Engineer: The binder covers a mostly helical face of the GAF domain of rice ethylene receptor 2, where hydrophobic side chains lie beside acidic ones.

The target is DRHTILYTTMVELSKTLELQNCAVWMPSESGSEMILTHQLRQMETEDSNSLSIAMDNPDVLEIKATKDAKVLAADSALGIASRGKLEAGPVAAIRMPMLKASNFKGGTPEVMETSYAILVLVLPEDGSLGWGEEELEIVEVVADQVAVAL

The starting minibinder is SDEIEEILEEYFDDEILEKIFFILKVVSKHGEDNSRFIRRLNEALKELEEAEDDEEKKEKIIRRIRRVTEKVAEILEALINNFPPFREIIRNQ

Modelled complex:
């Protein structure tokens, strides 16, 4: 069900924003790596280490630190891994928390973030004005609503 | 609020208003996640009112609100129509 929500979100964002590709990364069980879990366009397989990225990678840390969508640097490992082998334009990413209500001892129920996903969005090289404030806001609002459904 | 609704009615036609209210309904259901659209809309409306006689600035702000609204509404409608669990979360509030 979570898989279906994420895939559908990637499809709809891709259609509306005319994305070249879209990918979802999630932390490994050990927490040591981000793992590529979903991709709109399947990469041609080459058995590369591009399917995982160390958790201490600067790109990952930057995205984890904010609720905002961020444009990734051209040499970003996260961006490059998310493009696949296609010619690509600017890349943006956003963190989507996975929340659950909890009844911990101590009296007050709290909403706790139990995990997260990073959504990466890839624009085509030749057709886009890039990641302006409008495009980032659209991504942020949609991602917020999708995160509620995760 | 009534104040926000009055400002929106001053600057946007019924088509965009309907989309804005649809988005507001969707984002309002689950607390903190829906504050971003509302917060950004309030900020944009405040900028619009503060632009007073700068018609070029006003036009840019109106266009920004319109484009964000149209795209967000399009995506959320598609998610609701194409993904029953997402629809259930939204409609059962």
């Amino acid at each position: 069900d979570r898989h279906t929500i994420l895939y559908t979100t990637m499809v709809e964002l891709s259609k509306t924003l005319e994305l070249q590709n879209c990918a979802v990364w999630m932390p490994s069980e050990s927490g040591s790596e981000m793992i590529l879990t979903h991709q709109l366009r399947q990469m041609e397989t080459e058995d590369s280490n591009s399917l995982s990225i160390a958790m201490d990678n600067p790109d990952v840390l930057e995205i984890k630190a904010t609720k905002d969508a961020k444009v990734l640097a051209a040499d970003s490992a996260l961006g490059i891994a998310s493009r696949g082998k296609l010619e690509a334009g600017p890349v943006a990413a956003i963190r989507m928390p996975m929340l659950k209500a909890s009844n911990f001892k101590g009296g007050t129920p709290e909403v706790m973030e139990t995990s997260y996903a990073i959504l990466v969005l890839v624009l085509p090289e030749d057709g886009s004005l890039g990641w302006g404030e409008e495009e980032l806001e659209i991504v942020e609002v949609v991602a917020d609503q999708v995160a509620v459904a995760l | 609020s009534d104040e926000i609704e009055e400002i929106l009615e001053e600057y946007f036609d019924d088509e965009i208003l309907e989309k804005i209210f649809f988005i507001l309904k969707v984002v309002s259901k689950h607390g903190e996640d829906n504050s971003r659209f509302i917060r950004r809309l309030n900020e944009a409306l405040k900028e619009l009112e503060e632009a007073e006689d700068d018609e070029e600035k006003k036009e840019k702000i109106i266009r920004r609100i319109r484009r964000v609204t149209e795209k967000v509404a399009e995506i959320l409608e598609a998610l609701i129509n194409n993904f029953p669990p997402f629809r259930e979360i939204i409609r059962n509030q």

How are its mutants judged?

Analyst: Structures and outcomes are computed, not measured, with each change's effect inferred from a predicted interface. Each mutant is compared with the template, the best design so far. Substitutions are the binder's, and the partners they touch are the target's.

Engineer: Take Asn34Tyr, Glu74Gln and Phe83Met. Asn34 grazes Gln145, Glu74 grazes Thr16, and Phe83 rests on Thr4, Ile5 and Thr8.

Analyst: The modelled interface is essentially unchanged, so the template stays. Tyr34 brushes Asp144, Gln74 hydrogen-bonds to Thr16, and Met83 loses Thr4. Small gains and losses may cancel.

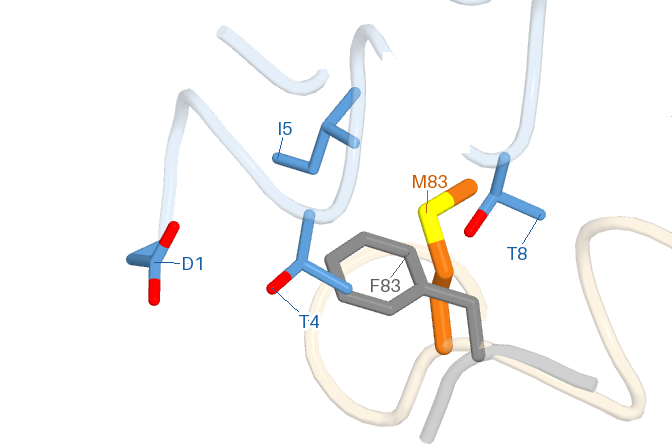
Phe83Met is shown near Thr4, Ile5 and Thr8, with old side chains gray, new ones orange and target residues blue. These views use one predicted model apiece and draw its polar contacts as dashes; the description keeps to bonds found in a majority of the models.

Engineer: What about Arg64Phe and Leu76Val? Arg64 lies against Glu134, and Leu76 against Gln145.

Analyst: They are expected to hurt. Phe64 sits among Glu133, Glu134 and Glu137 with no charge to complement them, and Val76 seems too short to reach the target.

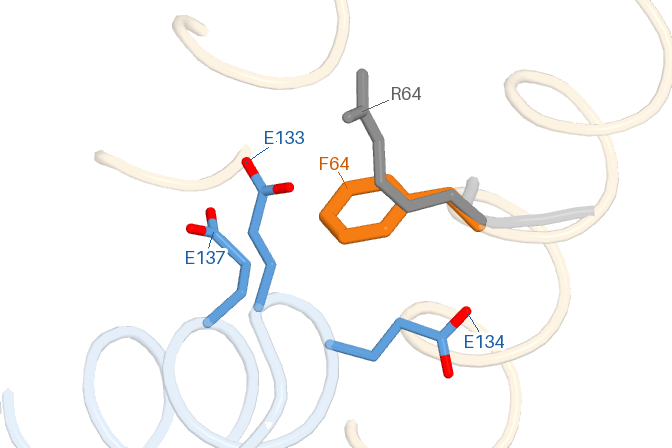
Arg64Phe is shown beside Glu133, Glu134 and Glu137.

Engineer: And Ala78Gly with Asn82Phe? Ala78 touches Glu12, and Asn82 hydrogen-bonds to it.

Analyst: The modelled interface improves, and this becomes the template. Gly78 makes little contact, while Phe82 covers Thr4, Ile5 and Thr8, and the binder's Phe83 now lies on Gln145 and Ala149. Burying more nonpolar surface may explain the gain, though neither substitution is isolated.

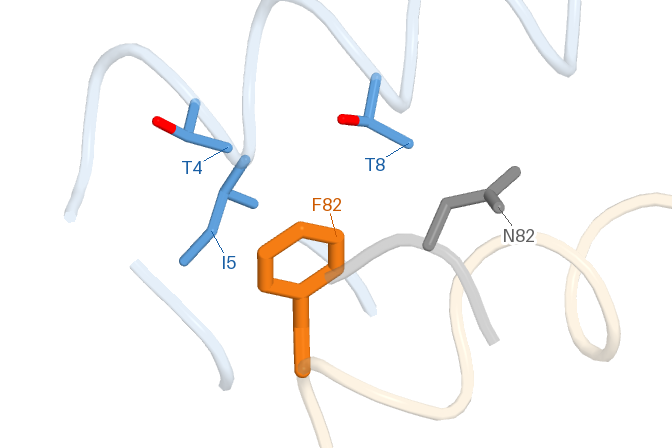
Asn82Phe is shown near Thr4, Ile5 and Thr8, with the old binder overlaid on the new pose.

Engineer: Next come Glu32Asn, Glu43Lys and Val68Ile. Only Val68 has steady partners: Glu134, Glu137 and Ile138.

Analyst: This mutant is less likely to bind, by the model. Ile68 keeps those partners, and the other two still have none. The binder's Phe82 slips off Ile5, but the contacts offer no clear cause.

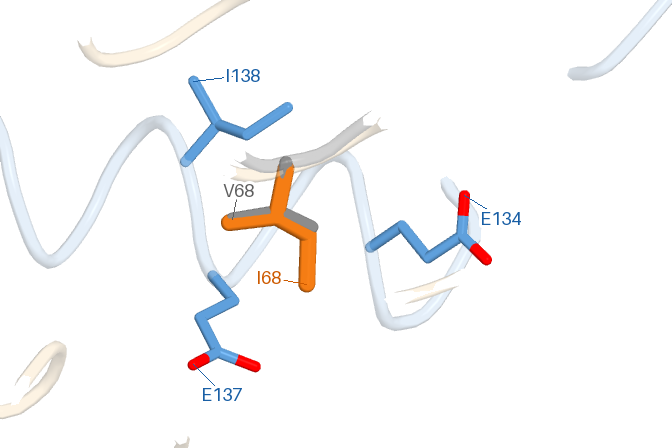
Val68Ile is shown with Glu134, Glu137 and Ile138.

Engineer: Consider Arg36Asn, Arg67Ile and Leu76Lys. Arg36 forms salt bridges with Asp68, Glu140 and Asp144, Arg67 pairs with Glu134, and Leu76 touches Gln145.

Analyst: The modelled interface deteriorates sharply, and the pose shifts. Asn36 hydrogen-bonds to Glu140 and Asp144, Ile67 touches Glu134, and Lys76 stays on Gln145. Losing both arginines' charge pairing is a likely cause.

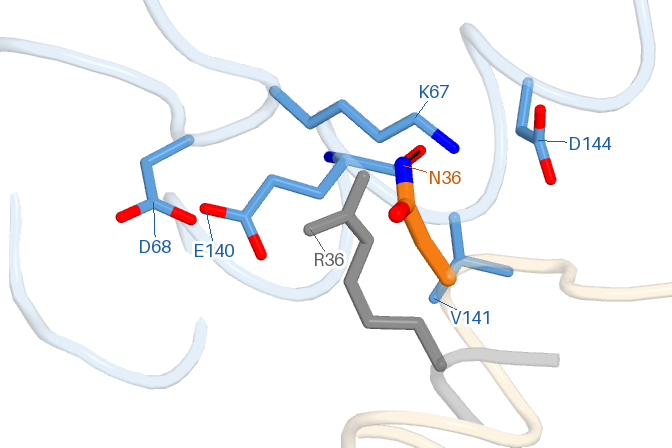
Arg36Asn is shown among the target's Lys67, Asp68, Glu140 and Asp144.

Engineer: How about Arg67Tyr, Ile75Tyr and Phe82Glu? Arg67 pairs with Glu134; Ile75 sits on Glu12, Leu13, Thr16 and Val142; Phe82 covers Thr4, Ile5 and Thr8.

Analyst: Together they are expected to hurt. Tyr67 hydrogen-bonds to Glu135 and Tyr75 adds Thr9, but the salt bridge is gone. Glu82 gives up the ring's packing and approaches Glu12, probably repelling it.

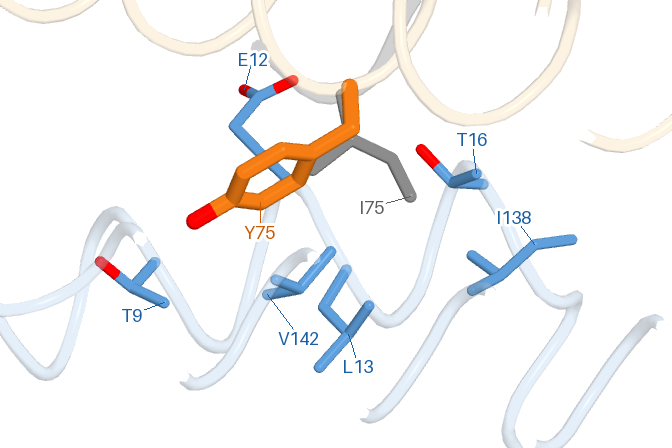
Ile75Tyr is shown near Thr9, Leu13, Thr16 and Val142.

Engineer: Then Lys71Met, Val72Ala and Ile75Met? Lys71 touches Thr16 and Ile138, Val72 touches Ile138 and Val141, and Ile75 lies between Leu13 and Val142.

Analyst: Binding is far less likely, by the model. Met71 loses Thr16, Ala72 loses Ile138, and Met75 trades Glu12 for Ile138. The central packing may loosen, and the binder's Arg36 also loses its bridges to Asp68 and Glu140.

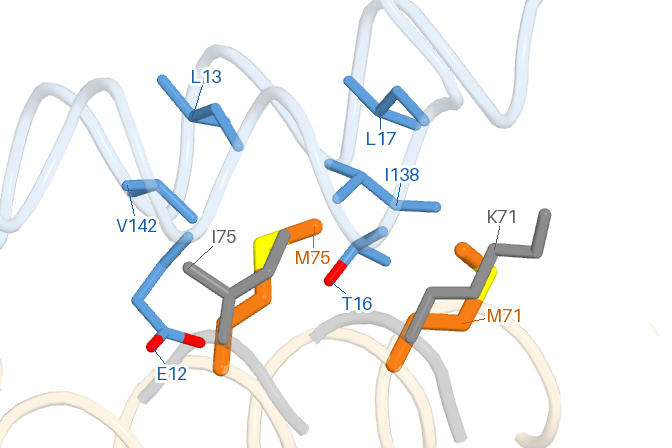
Ile75Met and Lys71Met are shown with Leu13, Thr16, Ile138 and Val142.

Engineer: What of Val27Ala and Phe83Ala? Both original residues touch Gln145, and Phe83 also meets Ala149.

Analyst: The modelled interface holds level. Ala27 makes a backbone hydrogen bond to Gln145, and Ala83 moves to Thr8. Neither larger side chain appears essential.

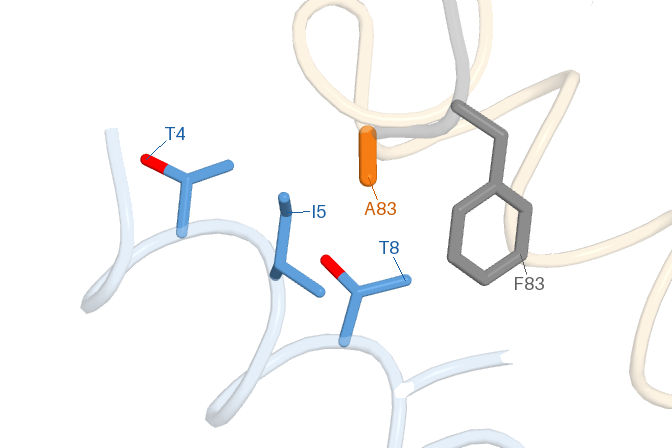
Phe83Ala is shown near Thr4, Ile5 and Thr8, with the old binder overlaid on the new pose.

Engineer: Take Arg67Gln and Ile75Leu, replacing Glu134's salt-bridge partner and the residue on Glu12, Leu13, Thr16 and Val142.

Analyst: The pair is expected to hurt badly. Gln67 only skims Glu134 and Ile138, while Leu75 keeps the same neighbours. The lost charge may matter, as may leucine's different branching.

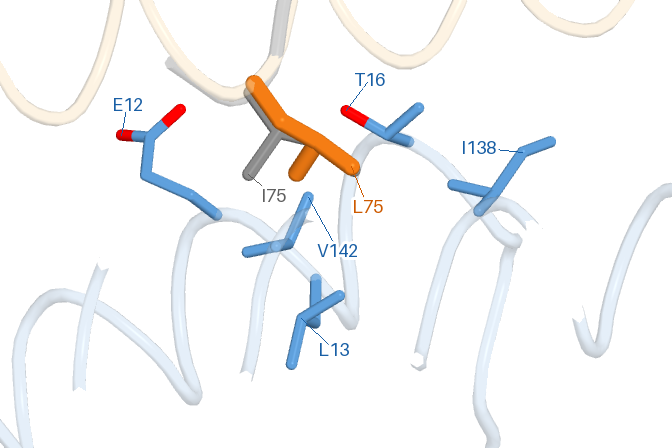
Ile75Leu is shown with Glu12, Leu13, Thr16 and Val142.

Engineer: And Ala44Tyr with Leu76Phe? Ala44 has no steady partner, and Leu76 meets Gln145.

Analyst: The mutant is about as likely to bind, by the model. Tyr44 hydrogen-bonds to Glu137 and Phe76 adds Val142. There seems to be room for rings, without evident benefit.

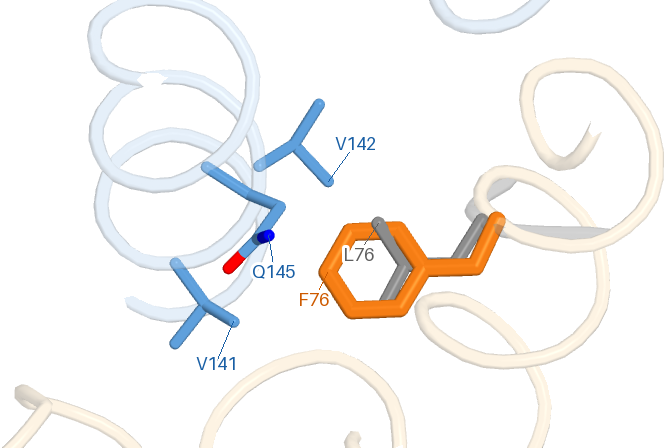
Leu76Phe is shown beside Val141, Val142 and Gln145.

Engineer: Now Arg36His and Arg64Glu. Arg36 bridges Asp68, Glu140 and Asp144, while Arg64 rests on Glu134.

Analyst: Here the modelled interface deteriorates greatly. His36 hydrogen-bonds to Asp68 and Asp144 but forms no salt bridge, and Glu64 puts negative charge beside Glu134. Both probably suit this acidic surface poorly.

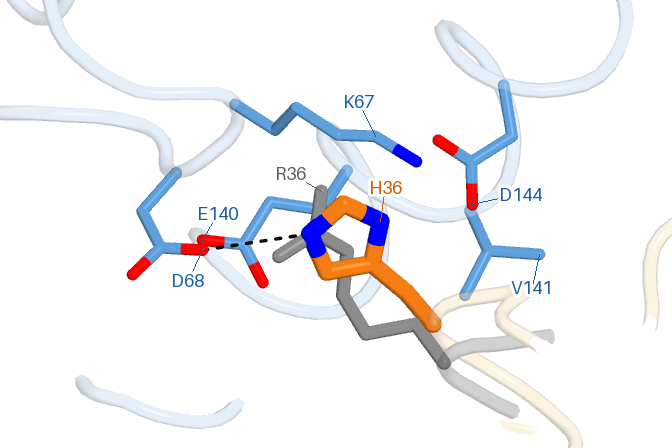
Arg36His is shown among the target's Asp68, Glu140 and Asp144.

Engineer: What about Arg64Val, Leu79Asn and Phe82Gln? Arg64 touches Glu134; Leu79 covers Thr8, Thr9 and Glu12; Phe82 covers Thr4, Ile5 and Thr8.

Analyst: They make binding much less likely, by the model. Val64 still touches Glu134, Asn79 hydrogen-bonds to Thr9, and Gln82 only brushes Thr8 and Glu12. A polar bond seems poor compensation for the lost hydrophobic cover and charge.

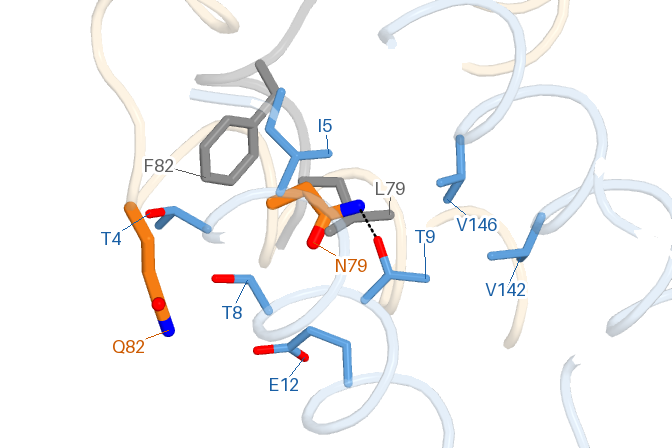
Leu79Asn and Phe82Gln are shown near Ile5, Thr8, Thr9 and Glu12.

Engineer: Consider Arg40Asn, Val68His and Phe82Gln. Arg40 touches Glu137 and pairs with Glu140; Val68 meets Glu134, Glu137 and Ile138; Phe82 covers Thr4, Ile5 and Thr8.

Analyst: The modelled interface deteriorates. Asn40 keeps only Glu137, His68 loses Glu134, and Gln82 retains just Thr8. Reduced charge pairing and packing could both contribute.

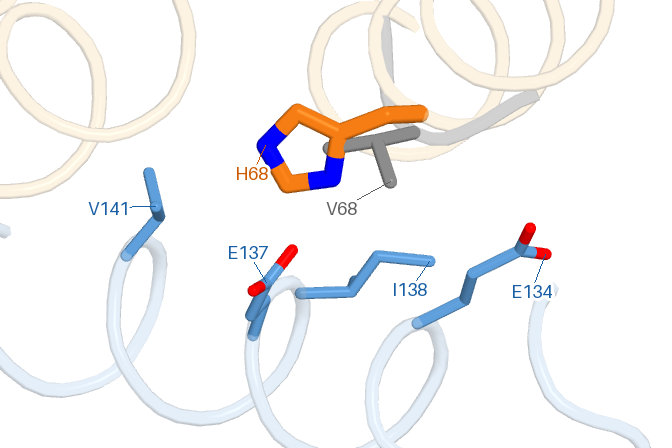
Val68His is shown with Glu134, Glu137, Ile138 and Val141.

Engineer: And Val72Ile with Ile75Leu? Val72 sits on Ile138 and Val141, and Ile75 on Glu12, Leu13, Thr16 and Val142.

Analyst: Even these conservative substitutions are expected to hurt. Both keep their partners, so the contacts explain little; exact shape may matter here.

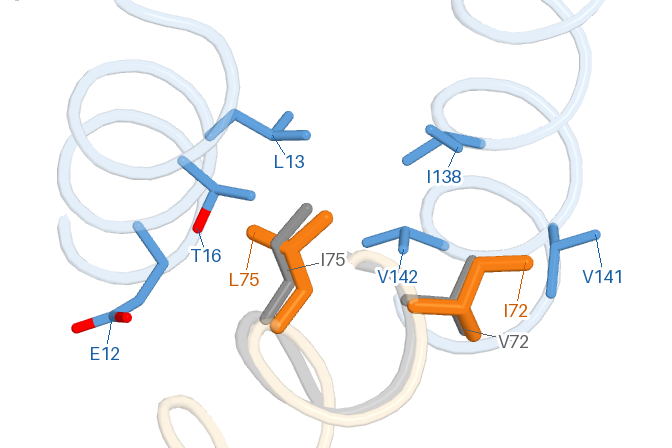
Ile75Leu and Val72Ile are shown with Leu13, Ile138, Val141 and Val142.

Engineer: Next are His30Met, Arg36Lys and Phe82Leu. His30 touches Val148; Arg36 bridges Asp68, Glu140 and Asp144; Phe82 covers Thr4, Ile5 and Thr8.

Analyst: No real change is expected. Met30 adds Ala149, Lys36 still bridges Asp68 and Glu140, and Leu82 covers the same patch. Preserving charge and hydrophobicity probably accounts for the tolerance.

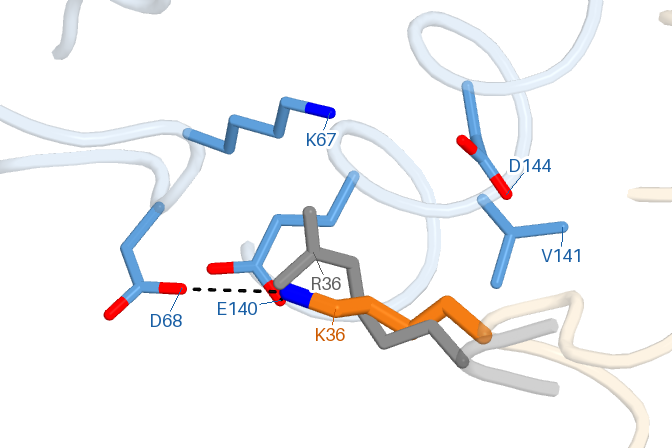
Arg36Lys is shown among the target's Asp68, Glu140 and Asp144.

Engineer: How about His30Met, Glu43Lys and Arg64Lys? His30 touches Val148, Glu43 has no steady partner, and Arg64 lies on Glu134.

Analyst: This mutant is more likely to bind, by the model, and becomes the template. Met30 spans Val148 and Ala149, Lys64 forms salt bridges with Glu133 and Glu137, and Lys43 stays unengaged. The new charge pairing is a plausible reason, though the credit cannot be divided.

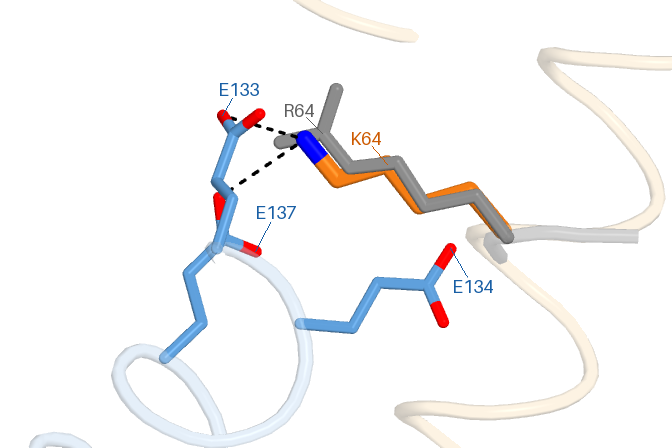
Arg64Lys is shown beside Glu133, Glu134 and Glu137.

Engineer: Then Val27Ala, Glu32Asn and Leu76Phe? Val27 now grazes Gln145, Glu32 rests on Val148, and Leu76 meets Gln145.

Analyst: The modelled interface stays much the same. Ala27 remains marginal, Asn32 hydrogen-bonds to Asp144 and Gln145, and Phe76 adds Val142. The binder's Arg36 loses its Asp144 salt bridge, perhaps offsetting those gains.

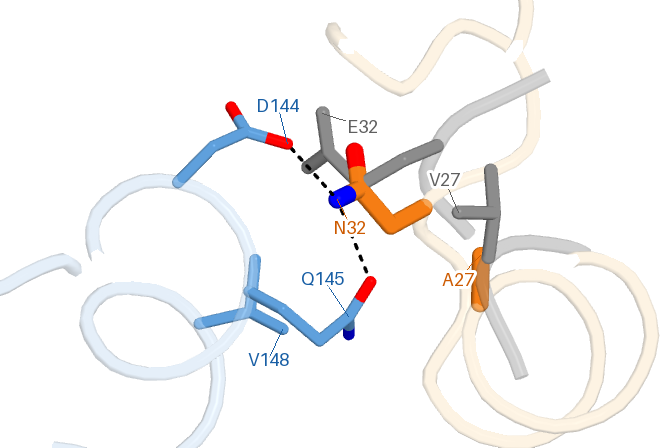
Glu32Asn and Val27Ala are shown near Asp144, Gln145 and Val148.

Engineer: And Val27Ala, Arg36Lys and Ala44Tyr? Val27 grazes Gln145, Arg36 bridges Asp68, Glu140 and Asp144, and Ala44 has no steady partner.

Analyst: The combination is expected to hurt. Ala27 changes little, Lys36 bridges only Asp68, and Tyr44 hydrogen-bonds to Glu137, which the binder's Lys64 no longer bridges. Thinner charge pairing may be responsible, although lysine at 36 is tolerated in another combination.

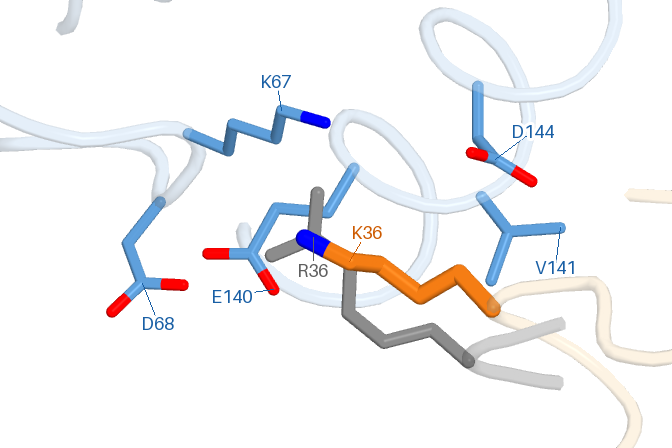
Arg36Lys is shown with the target's Lys67, Asp68, Glu140 and Asp144.

Engineer: Which design is best overall?

Analyst: The one carrying His30Met, Glu43Lys, Arg64Lys, Ala78Gly and Asn82Phe. Its interface is confidently predicted and improves on the start.

Its sequence is SDEIEEILEEYFDDEILEKIFFILKVVSKMGEDNSRFIRRLNKALKELEEAEDDEEKKEKIIRKIRRVTEKVAEILEGLINFFPPFREIIRNQ

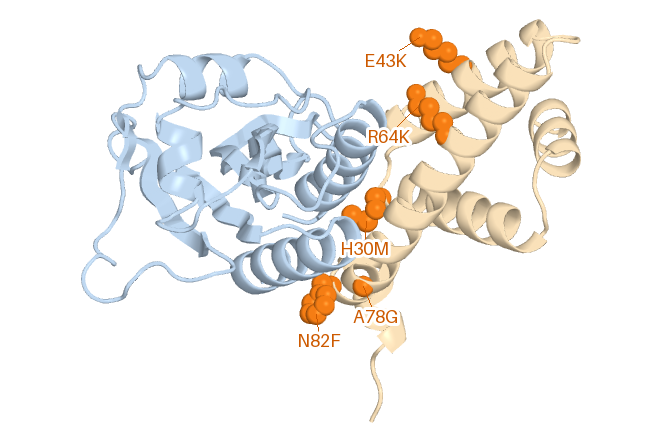
The final complex shows the target in pale blue, the binder in pale orange and the changed side chains as orange spheres.

Engineer: What does this target want from a binder?

Analyst: The predictions favor a closely fitted hydrophobic centre flanked by positive charge, although no substitution appears alone. The binder's Val68, Val72 and Ile75 fit the surface around the target's Leu13, Ile138, Val141 and Val142. Leu79 and a large nonpolar residue at binder position 82 cover the target's first helix, while Met30 suits its Val148 and Ala149.

Binder positions 36, 40 and 67 favor arginine, and 64 lysine, facing the target's Asp68 and the acids from Glu133 to Asp144. Positions 27 and 83 look forgiving, and 76 accepts leucine or phenylalanine. The predictions argue against removing those positive charges, placing acids near the target's Glu12 or Glu134, making 79 or 82 polar, and reshaping the centre even conservatively.